# Side-chain swaps in a minibinder against a bacterial LRAT domain-containing protein

The target is a bacterial LRAT domain-containing protein.

Target sequence: MKIFYGLLLFPLLSHAAVDIAFLEMRNYKGEIIRLEPSGVFAHIAISYNGAWLHSHPHRGVEIISTENLETMGKVKEIVHLTEFPEITEAQVQTFLNKPYDPEFSWDGSRIYCAELIGKLLGIPPQSMTFKADYWRGRLQHLLVGGLGLSPDDIYKHLKNKRAKFCSTVF

Starting binder sequence: MRKLNKKDKKIVKKAEKVLKNFKKFYKDADEFGIRDAMLDFVEDMKEDNPDFDVDPEEMTDLLLKYLGVIPK

Predicted structure:
Amino acid sequence: MKIFYGLLLFPLLSHAAVDIAFLEMRNYKGEIIRLEPSGVFAHIAISYNGAWLHSHPHRGVEIISTENLETMGKVKEIVHLTEFPEITEAQVQTFLNKPYDPEFSWDGSRIYCAELIGKLLGIPPQSMTFKADYWRGRLQHLLVGGLGLSPDDIYKHLKNKRAKFCSTVF
Amino acid sequence: MRKLNKKDKKIVKKAEKVLKNFKKFYKDADEFGIRDAMLDFVEDMKEDNPDFDVDPEEMTDLLLKYLGVIPK
């Protein structure tokens, strides 16, 4: 009975981990869609059970395969969070099937791509500035302003060693 | 679905090029990505051509149907 139980403990040292995928998207001219003046990411997803949870602009919050996520754009970066637990089924059920928020508001009835991940990770929203020349037909909602997150905001937050995570409140 | 006139046929050929070029970056692009790219193209066409007086979403649907991206 000496070593058998020691071997079982080593796999358990691997805590939960979550991946955040950041997507580059391009317009019809081949230009990168920039949601902020120096931004590069237009979509974001969080790992769940070998797949991804994200808010799709037409289908809302869904679970999507890596293959199908890649049809939306190029997965440019994946951030691996060893300190953050895997999202739970209960957390997924809180958001699953919520419609996409085309107004980019920070409410709970509709949820846009970065809002979903920000709320799951406990990242507080900040003042948003959108680059108006990419959002021609939709810009009035964005120009009103308010608190929110872009995929680029989340990326910067995760790369800051001093970033703090909050418990999910919603 | 409305009939194609002579101007519409020219727009469809340009839209074919838009779709082909978009797929250079996203080989298996989904309907949403293609629709958004096509809508942006139609709005540029309207901005550049005052005589091209169409509803952008309606023309985008028409182009997607002719290109086989969505059902006719």

All structures and binding outcomes described here are predictions from modelled complexes, and none has been measured.

## Y26->L, A37->G and F41->Y

The mutant with binder swaps Y26->L, A37->G and F41->Y is predicted to be a worse binder than the starting design. Position 26 lies in a loop and the others in helix 2, which glycine may destabilise. Neither design docks convincingly, so contacts cannot explain the decline.

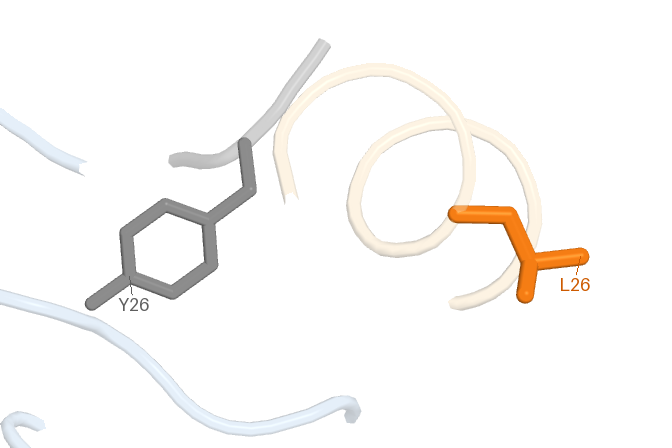
Y26->L, with no target residue near enough to draw; in close-ups the old side chain is gray, the new one orange and target residues blue. These views use one predicted model apiece and draw its polar contacts as dashes; only those that persist from model to model count as bonds in the text.

## D40->E and D44->E

As for D40->E and D44->E, the binder ends up with weaker predicted binding. Both swaps lengthen an acidic side chain on helix 2 while keeping its charge. The placement remains uncertain, leaving no contact to blame.

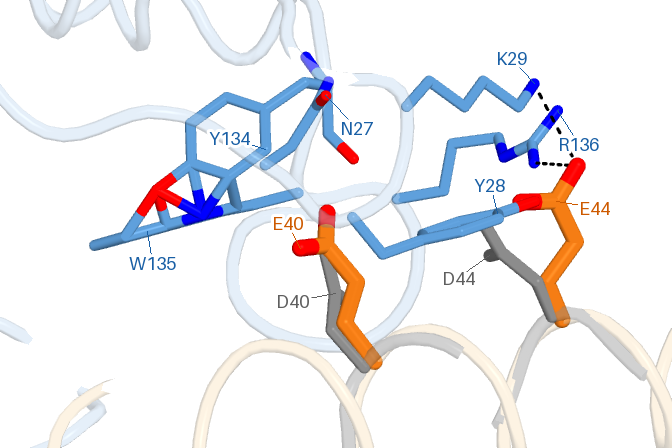
D40->E and D44->E, with target N27, Y28, K29, Y134, W135 and R136.

## Y26->Q, D30->N and D40->N

The predicted affinity conferred by Y26->Q, D30->N and D40->N trails that of the best design so far, still the starting sequence. The binder loses an aromatic ring and negative charge in both the loop and helix 2, but again no reliable binding mode reveals which matters.

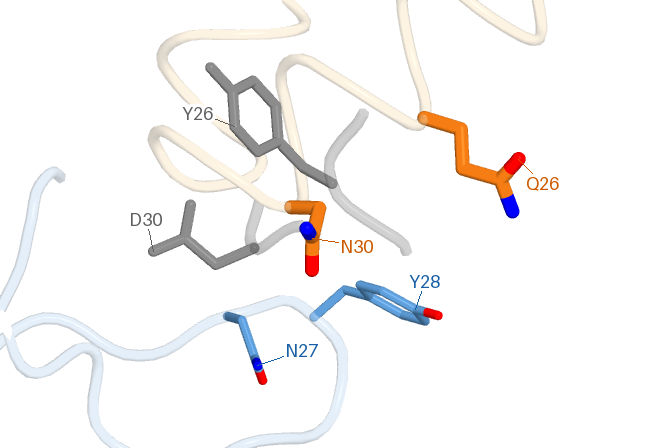
Y26->Q and D30->N, with target N27 and Y28.

## D28->L and D30->Y

When introduced into the binder's loop, D28->L and D30->Y have no appreciable effect on predicted binding. Larger, uncharged side chains replace the aspartates, yet neither makes lasting contact with the target. The starting design is retained.

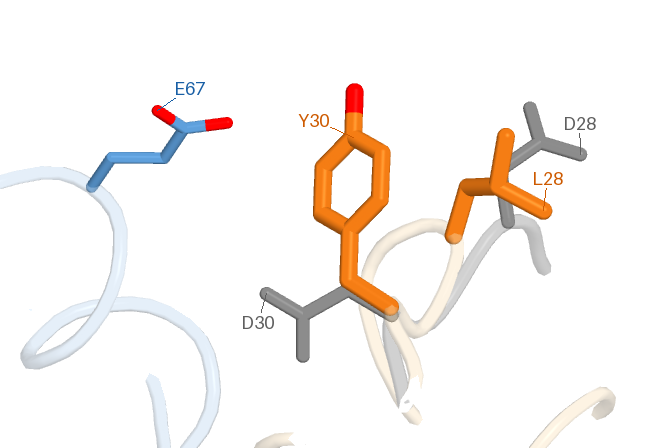
D28->L and D30->Y, with target E67.

## F32->Y and E43->D

In the presence of F32->Y and E43->D, both in helix 2, predicted binding appears unaffected. Where the starting design has no dependable placement, binder Y32 now lies against target R59, I64 and N68 and hydrogen-bonds to R59 and E62, while binder D43 grazes target H58. These contacts bring no evident advantage, and the swaps are dropped.

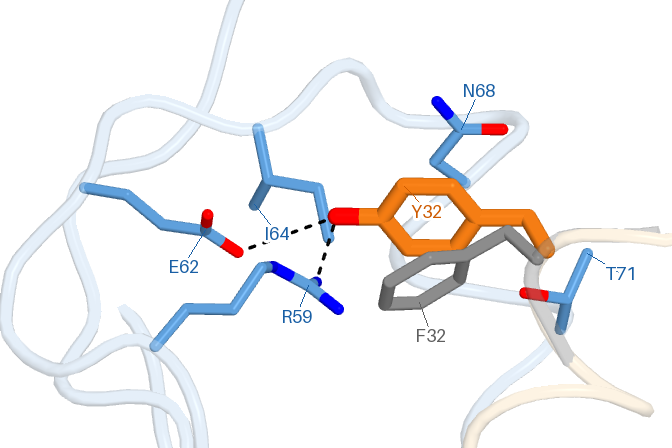
F32->Y, with target R59, E62, I64, N68 and T71.

## V18->K and F32->P

The mutant with V18->K and F32->P is expected to be a worse binder. Lysine puts a charge at a hydrophobic position in helix 1, and proline removes a ring and constrains the backbone of helix 2. Either could be costly, but neither design settles on the target clearly enough to tell.

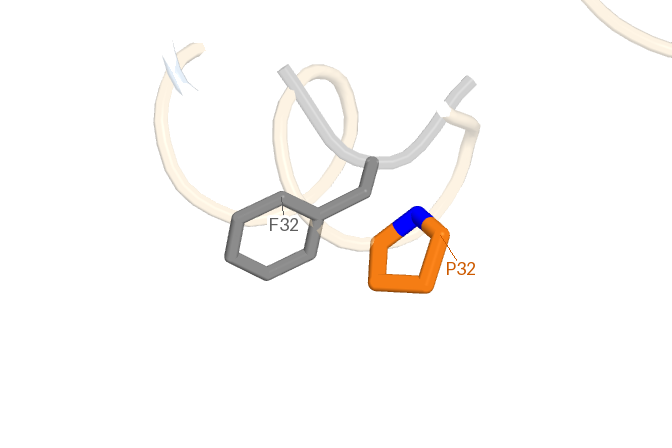
F32->P, with no target residue near enough to draw.

## Y26->N, D28->K and D36->E

As for Y26->N, D28->K and D36->E, the binder ends up with far stronger predicted binding, and a defined placement emerges. In the loop, binder N26 hydrogen-bonds to the backbone of target R26, and binder K28 rests against target E70 and forms a salt bridge with it. On helix 2, binder E36 pairs with target R138.

Reversing the charge at position 28 plausibly removes repulsion from E70, and the longer acid at 36 may reach its arginine more easily, although no swap can be credited alone. All three are carried forward in the new best design so far.

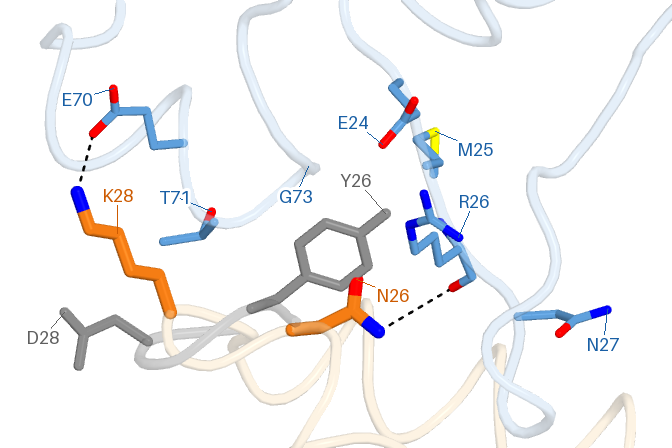
Y26->N and D28->K, with target E24, M25, R26, N27, E70, T71 and G73.

## K28->Y and D48->N

The predicted affinity conferred by K28->Y and D48->N roughly equals that of the best design so far. The tyrosine still leans on target E70 but cannot keep lysine's salt bridge, and binder N21 loses its hydrogen bond to the backbone of target Y28. Position 48, in helix 2, has no stable contact either way. This suggests that covering E70 may suffice without a positive charge. Neither swap is kept.

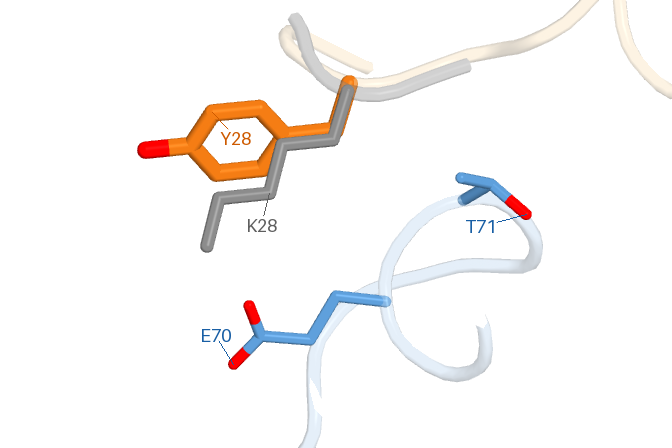
K28->Y, with target E70 and T71.

## D30->N and F32->V

When introduced into this binder, D30->N and F32->V severely impair predicted binding, and the defined placement is lost. Before the swaps, binder D30 sits against target T71 and hydrogen-bonds to it, while binder F32 covers target H56, P57 and H58. Valine is probably too small to span that patch, and asparagine is a weaker hydrogen-bond acceptor than aspartate. Their effects cannot be separated.

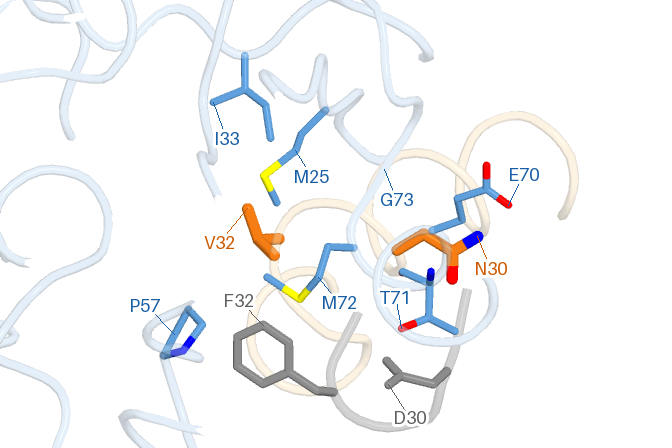
D30->N and F32->V, with target M25, I33, P57, E70, T71, M72 and G73.

## F22->Y, D30->P and D40->N

In the presence of F22->Y, D30->P and D40->N, predicted binding appears greatly diminished, with no reliable docking. In the best design so far, F22 on helix 1 touches target N27 and Y28, D30 hydrogen-bonds to target T71, and D40 lies against target Y28 while pairing with R136. Proline cannot offer that side-chain hydrogen bond, nor asparagine the salt bridge, so several anchors may fail together. The part played by the added hydroxyl is unclear.

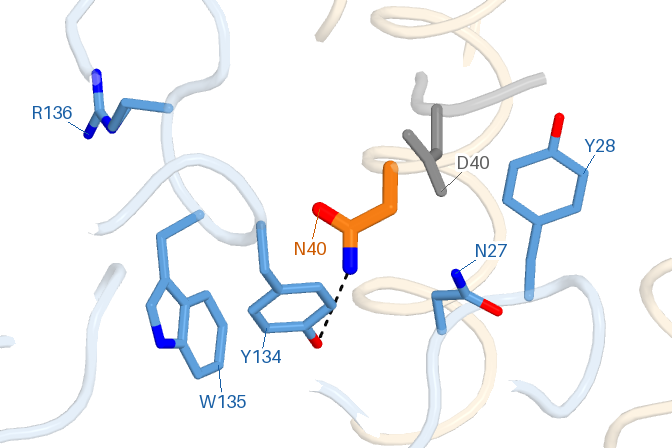
D40->N, with target N27, Y28, Y134, W135 and R136.

## F25->Y and M45->E

The mutant with F25->Y and M45->E is predicted to be a better binder. On helix 1, phenylalanine contacts target R26 and G30, whereas tyrosine extends the contact to Y28 and K29. A ring with a polar tip plausibly suits this exposed target loop, even though binder N21 and F22 give up their contacts with target Y28.

Position 45, on helix 2, makes no persistent contact before or after, though an indirect contribution cannot be excluded. Both swaps are carried forward in the new best design so far.

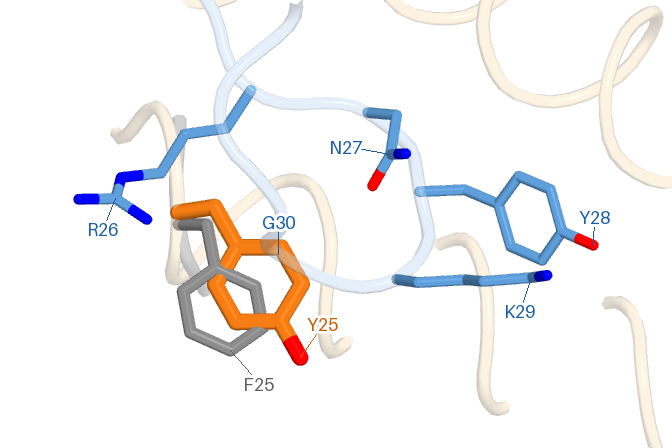
F25->Y, with target R26, N27, Y28, K29 and G30.

## A29->P, A37->M and E58->D

As for A29->P, A37->M and E58->D, the binder ends up with much weaker predicted binding. Methionine presses against target Y28, which alanine only brushes, and binder D30 gains a salt bridge with target R59. However, binder Y25 loses target Y28 and K29, and binder K28 no longer rests on target E70.

Loop position 29 stays marginal to target T71, and position 58 in helix 3 has no stable contact. Methionine may crowd the interface, or proline may reshape the loop.

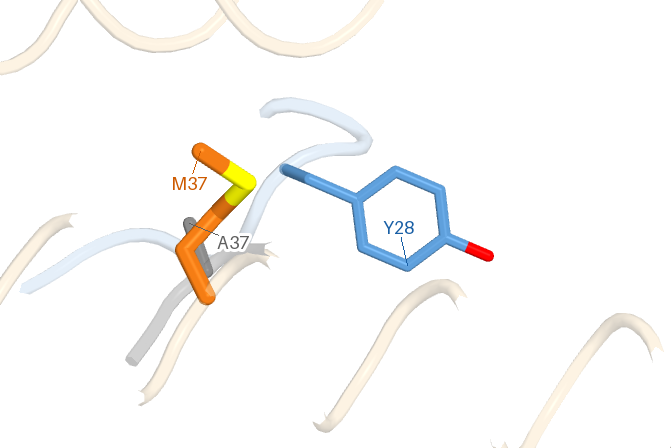
A37->M, with target Y28.

## F32->I, E43->K and E47->K

The predicted affinity conferred by F32->I, E43->K and E47->K falls far below that of the best design so far. Binder F32 had covered target H56 to H58, E43 had lain against target R136, and E47 had formed a salt bridge with it. None of the replacements holds a contact.

The binder shifts, its D40 and D44 also lose their salt bridges to R136, and its Y25 leaves target Y28. The lysines probably repel the arginine, while isoleucine lacks the ring's broad face.

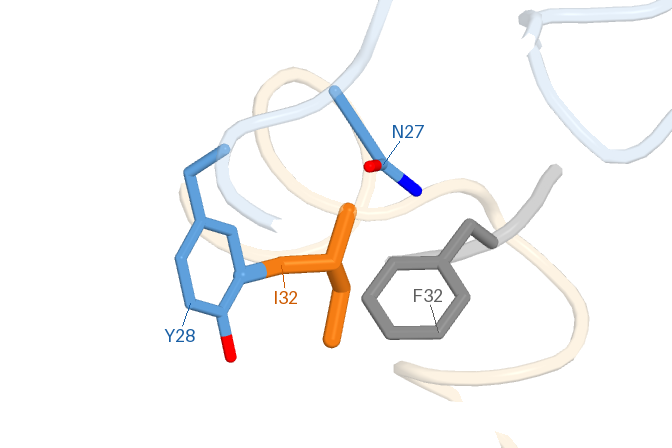
F32->I, with target N27 and Y28.

## F32->E and E43->D

When introduced into this binder, F32->E and E43->D impair predicted binding. Glutamate at 32 keeps target H58 and pairs with R59 but gives up H56 and P57. The shorter acid at 43 leaves target R136 for a salt bridge with R138.

Binder F22 regains target Y28, but binder Y25 loses target Y28 and K29, and binder D40 loses its salt bridge to R136. The new ion pairs apparently do not repay these losses.

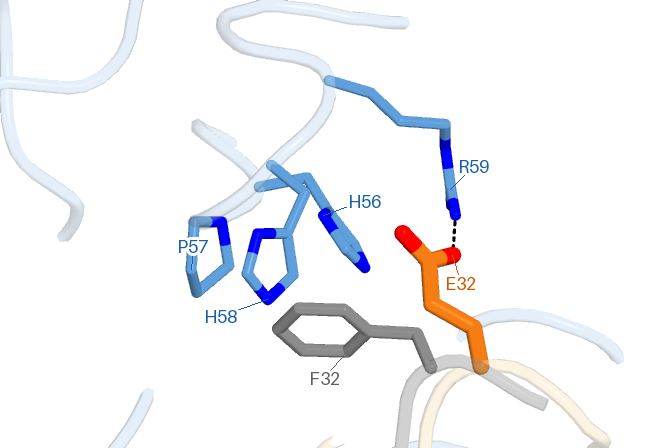
F32->E, with target H56, P57, H58 and R59.

## A29->S, F32->M and D40->Y

In the presence of A29->S, F32->M and D40->Y, predicted binding appears sharply diminished. Serine, like alanine, only skims target T71, and methionine retains just H58 of the ring's patch. Tyrosine at 40 still meets target Y28 but forfeits the salt bridge and backbone hydrogen bond with R136.

Binder E43 gains an ion pair with target R138, while binder Y25 loses target Y28 and binder D44 its pairing with target K29. Hydrophobic bulk seems a poor substitute for the original side chains.

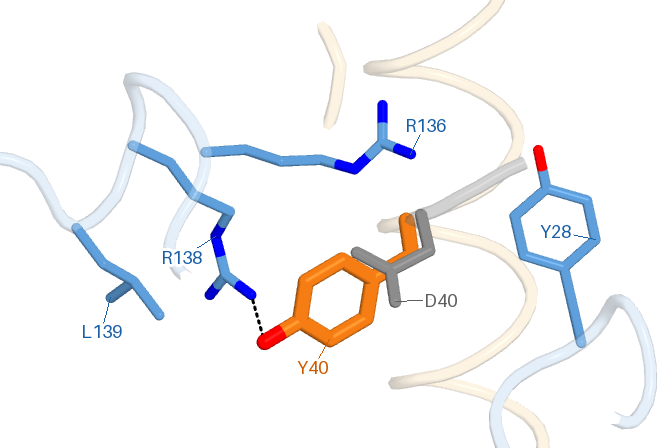
D40->Y, with target Y28, R136, R138 and L139.

## Y25->K, A37->M and D44->E

The mutant with Y25->K, A37->M and D44->E is expected to be a far worse binder and has no dependable placement. Previously, binder Y25 spans target R26, Y28, K29 and G30, and binder A37 just reaches target Y28. Binder D44 lies against and hydrogen-bonds to that tyrosine while bridging target K29 and R136.

Glutamate's extra length could upset this arrangement, methionine could crowd it, and lysine brings positive charge to an already basic loop.

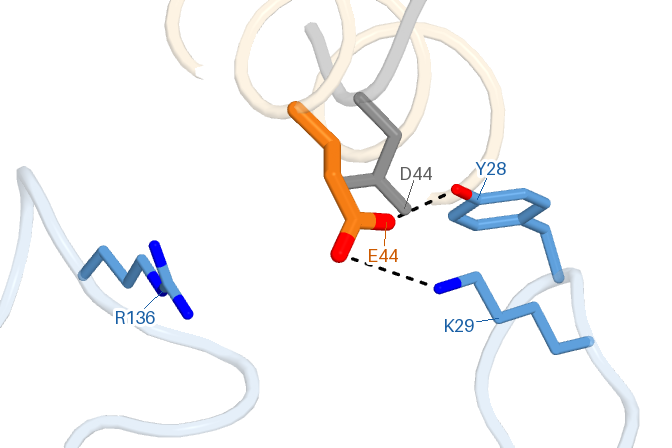
D44->E, with target Y28, K29 and R136.

## Y25->K and F32->Q

As for Y25->K and F32->Q, the binder ends up with weaker predicted binding. Lysine keeps only a faint touch on target R26 and G30, and glutamine holds H58 without H56 or P57. Binder E36 gains packing and a hydrogen bond with target H58, but the salt bridges from binder D40 to target R136 and from binder D44 to target K29 disappear. Losing both rings probably loosens the wider interface.

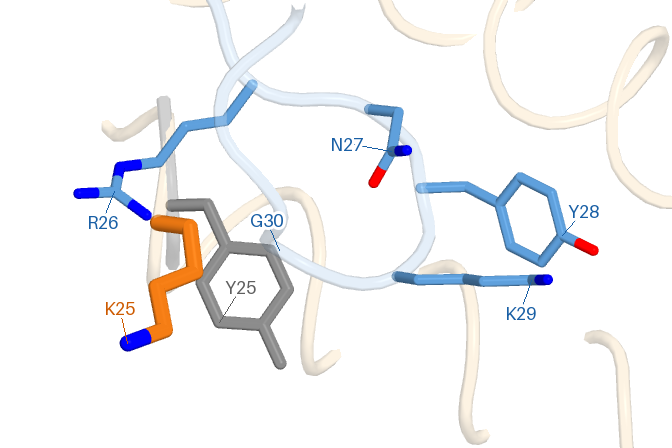
Y25->K, with target R26, N27, Y28, K29 and G30.

## The resulting design

The best design overall combines F25->Y, Y26->N, D28->K, D36->E and M45->E. It is predicted to bind far better than the starting design, with a confidently modelled interface.

Final binder sequence: MRKLNKKDKKIVKKAEKVLKNFKKYNKKADEFGIREAMLDFVEDEKEDNPDFDVDPEEMTDLLLKYLGVIPK

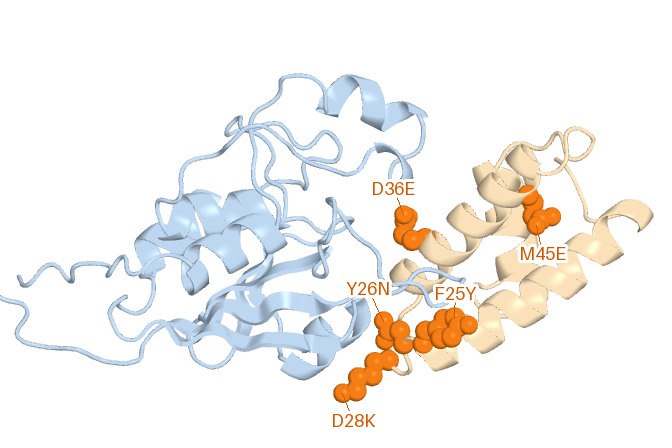
The whole final complex, with the target pale blue, the binder pale orange and side chains that differ from the start as orange spheres.

## What this target wants from a binder

The predictions favor a binder that surrounds target Y28 and its loop. Binder V18, Y25, D40, F41 and D44 meet this tyrosine, and F22 contacts the neighbouring N27. Hydrophobic side chains serve at 18, 22 and 41, tyrosine is preferred at 25, and alanine at 37 appears to leave useful room.

Along helix 2, the predictions favor acids facing target K29 and R136: aspartate at 40 and 44, and glutamate at 43 and 47. Nearer the binder's loop, they favor phenylalanine at 32 across target H56, P57 and H58, aspartate at 30 to hydrogen-bond with target T71, and a side chain at 28 that covers target E70, where lysine and tyrosine perform similarly. Binder N26, E36 and E45 arrive in improved mutants but are not among the main final contacts.

The changes to avoid are lysine at 25, 43 or 47, non-aromatic residues at 32, methionine at 37, proline at 29 or 30, and neutralising or lengthening the acids that meet R136. Every mutant combines swaps, so these position-specific preferences remain inferences. More generally, a new salt bridge offers little predicted benefit when it comes at the cost of existing aromatic packing and the acid cluster around R136.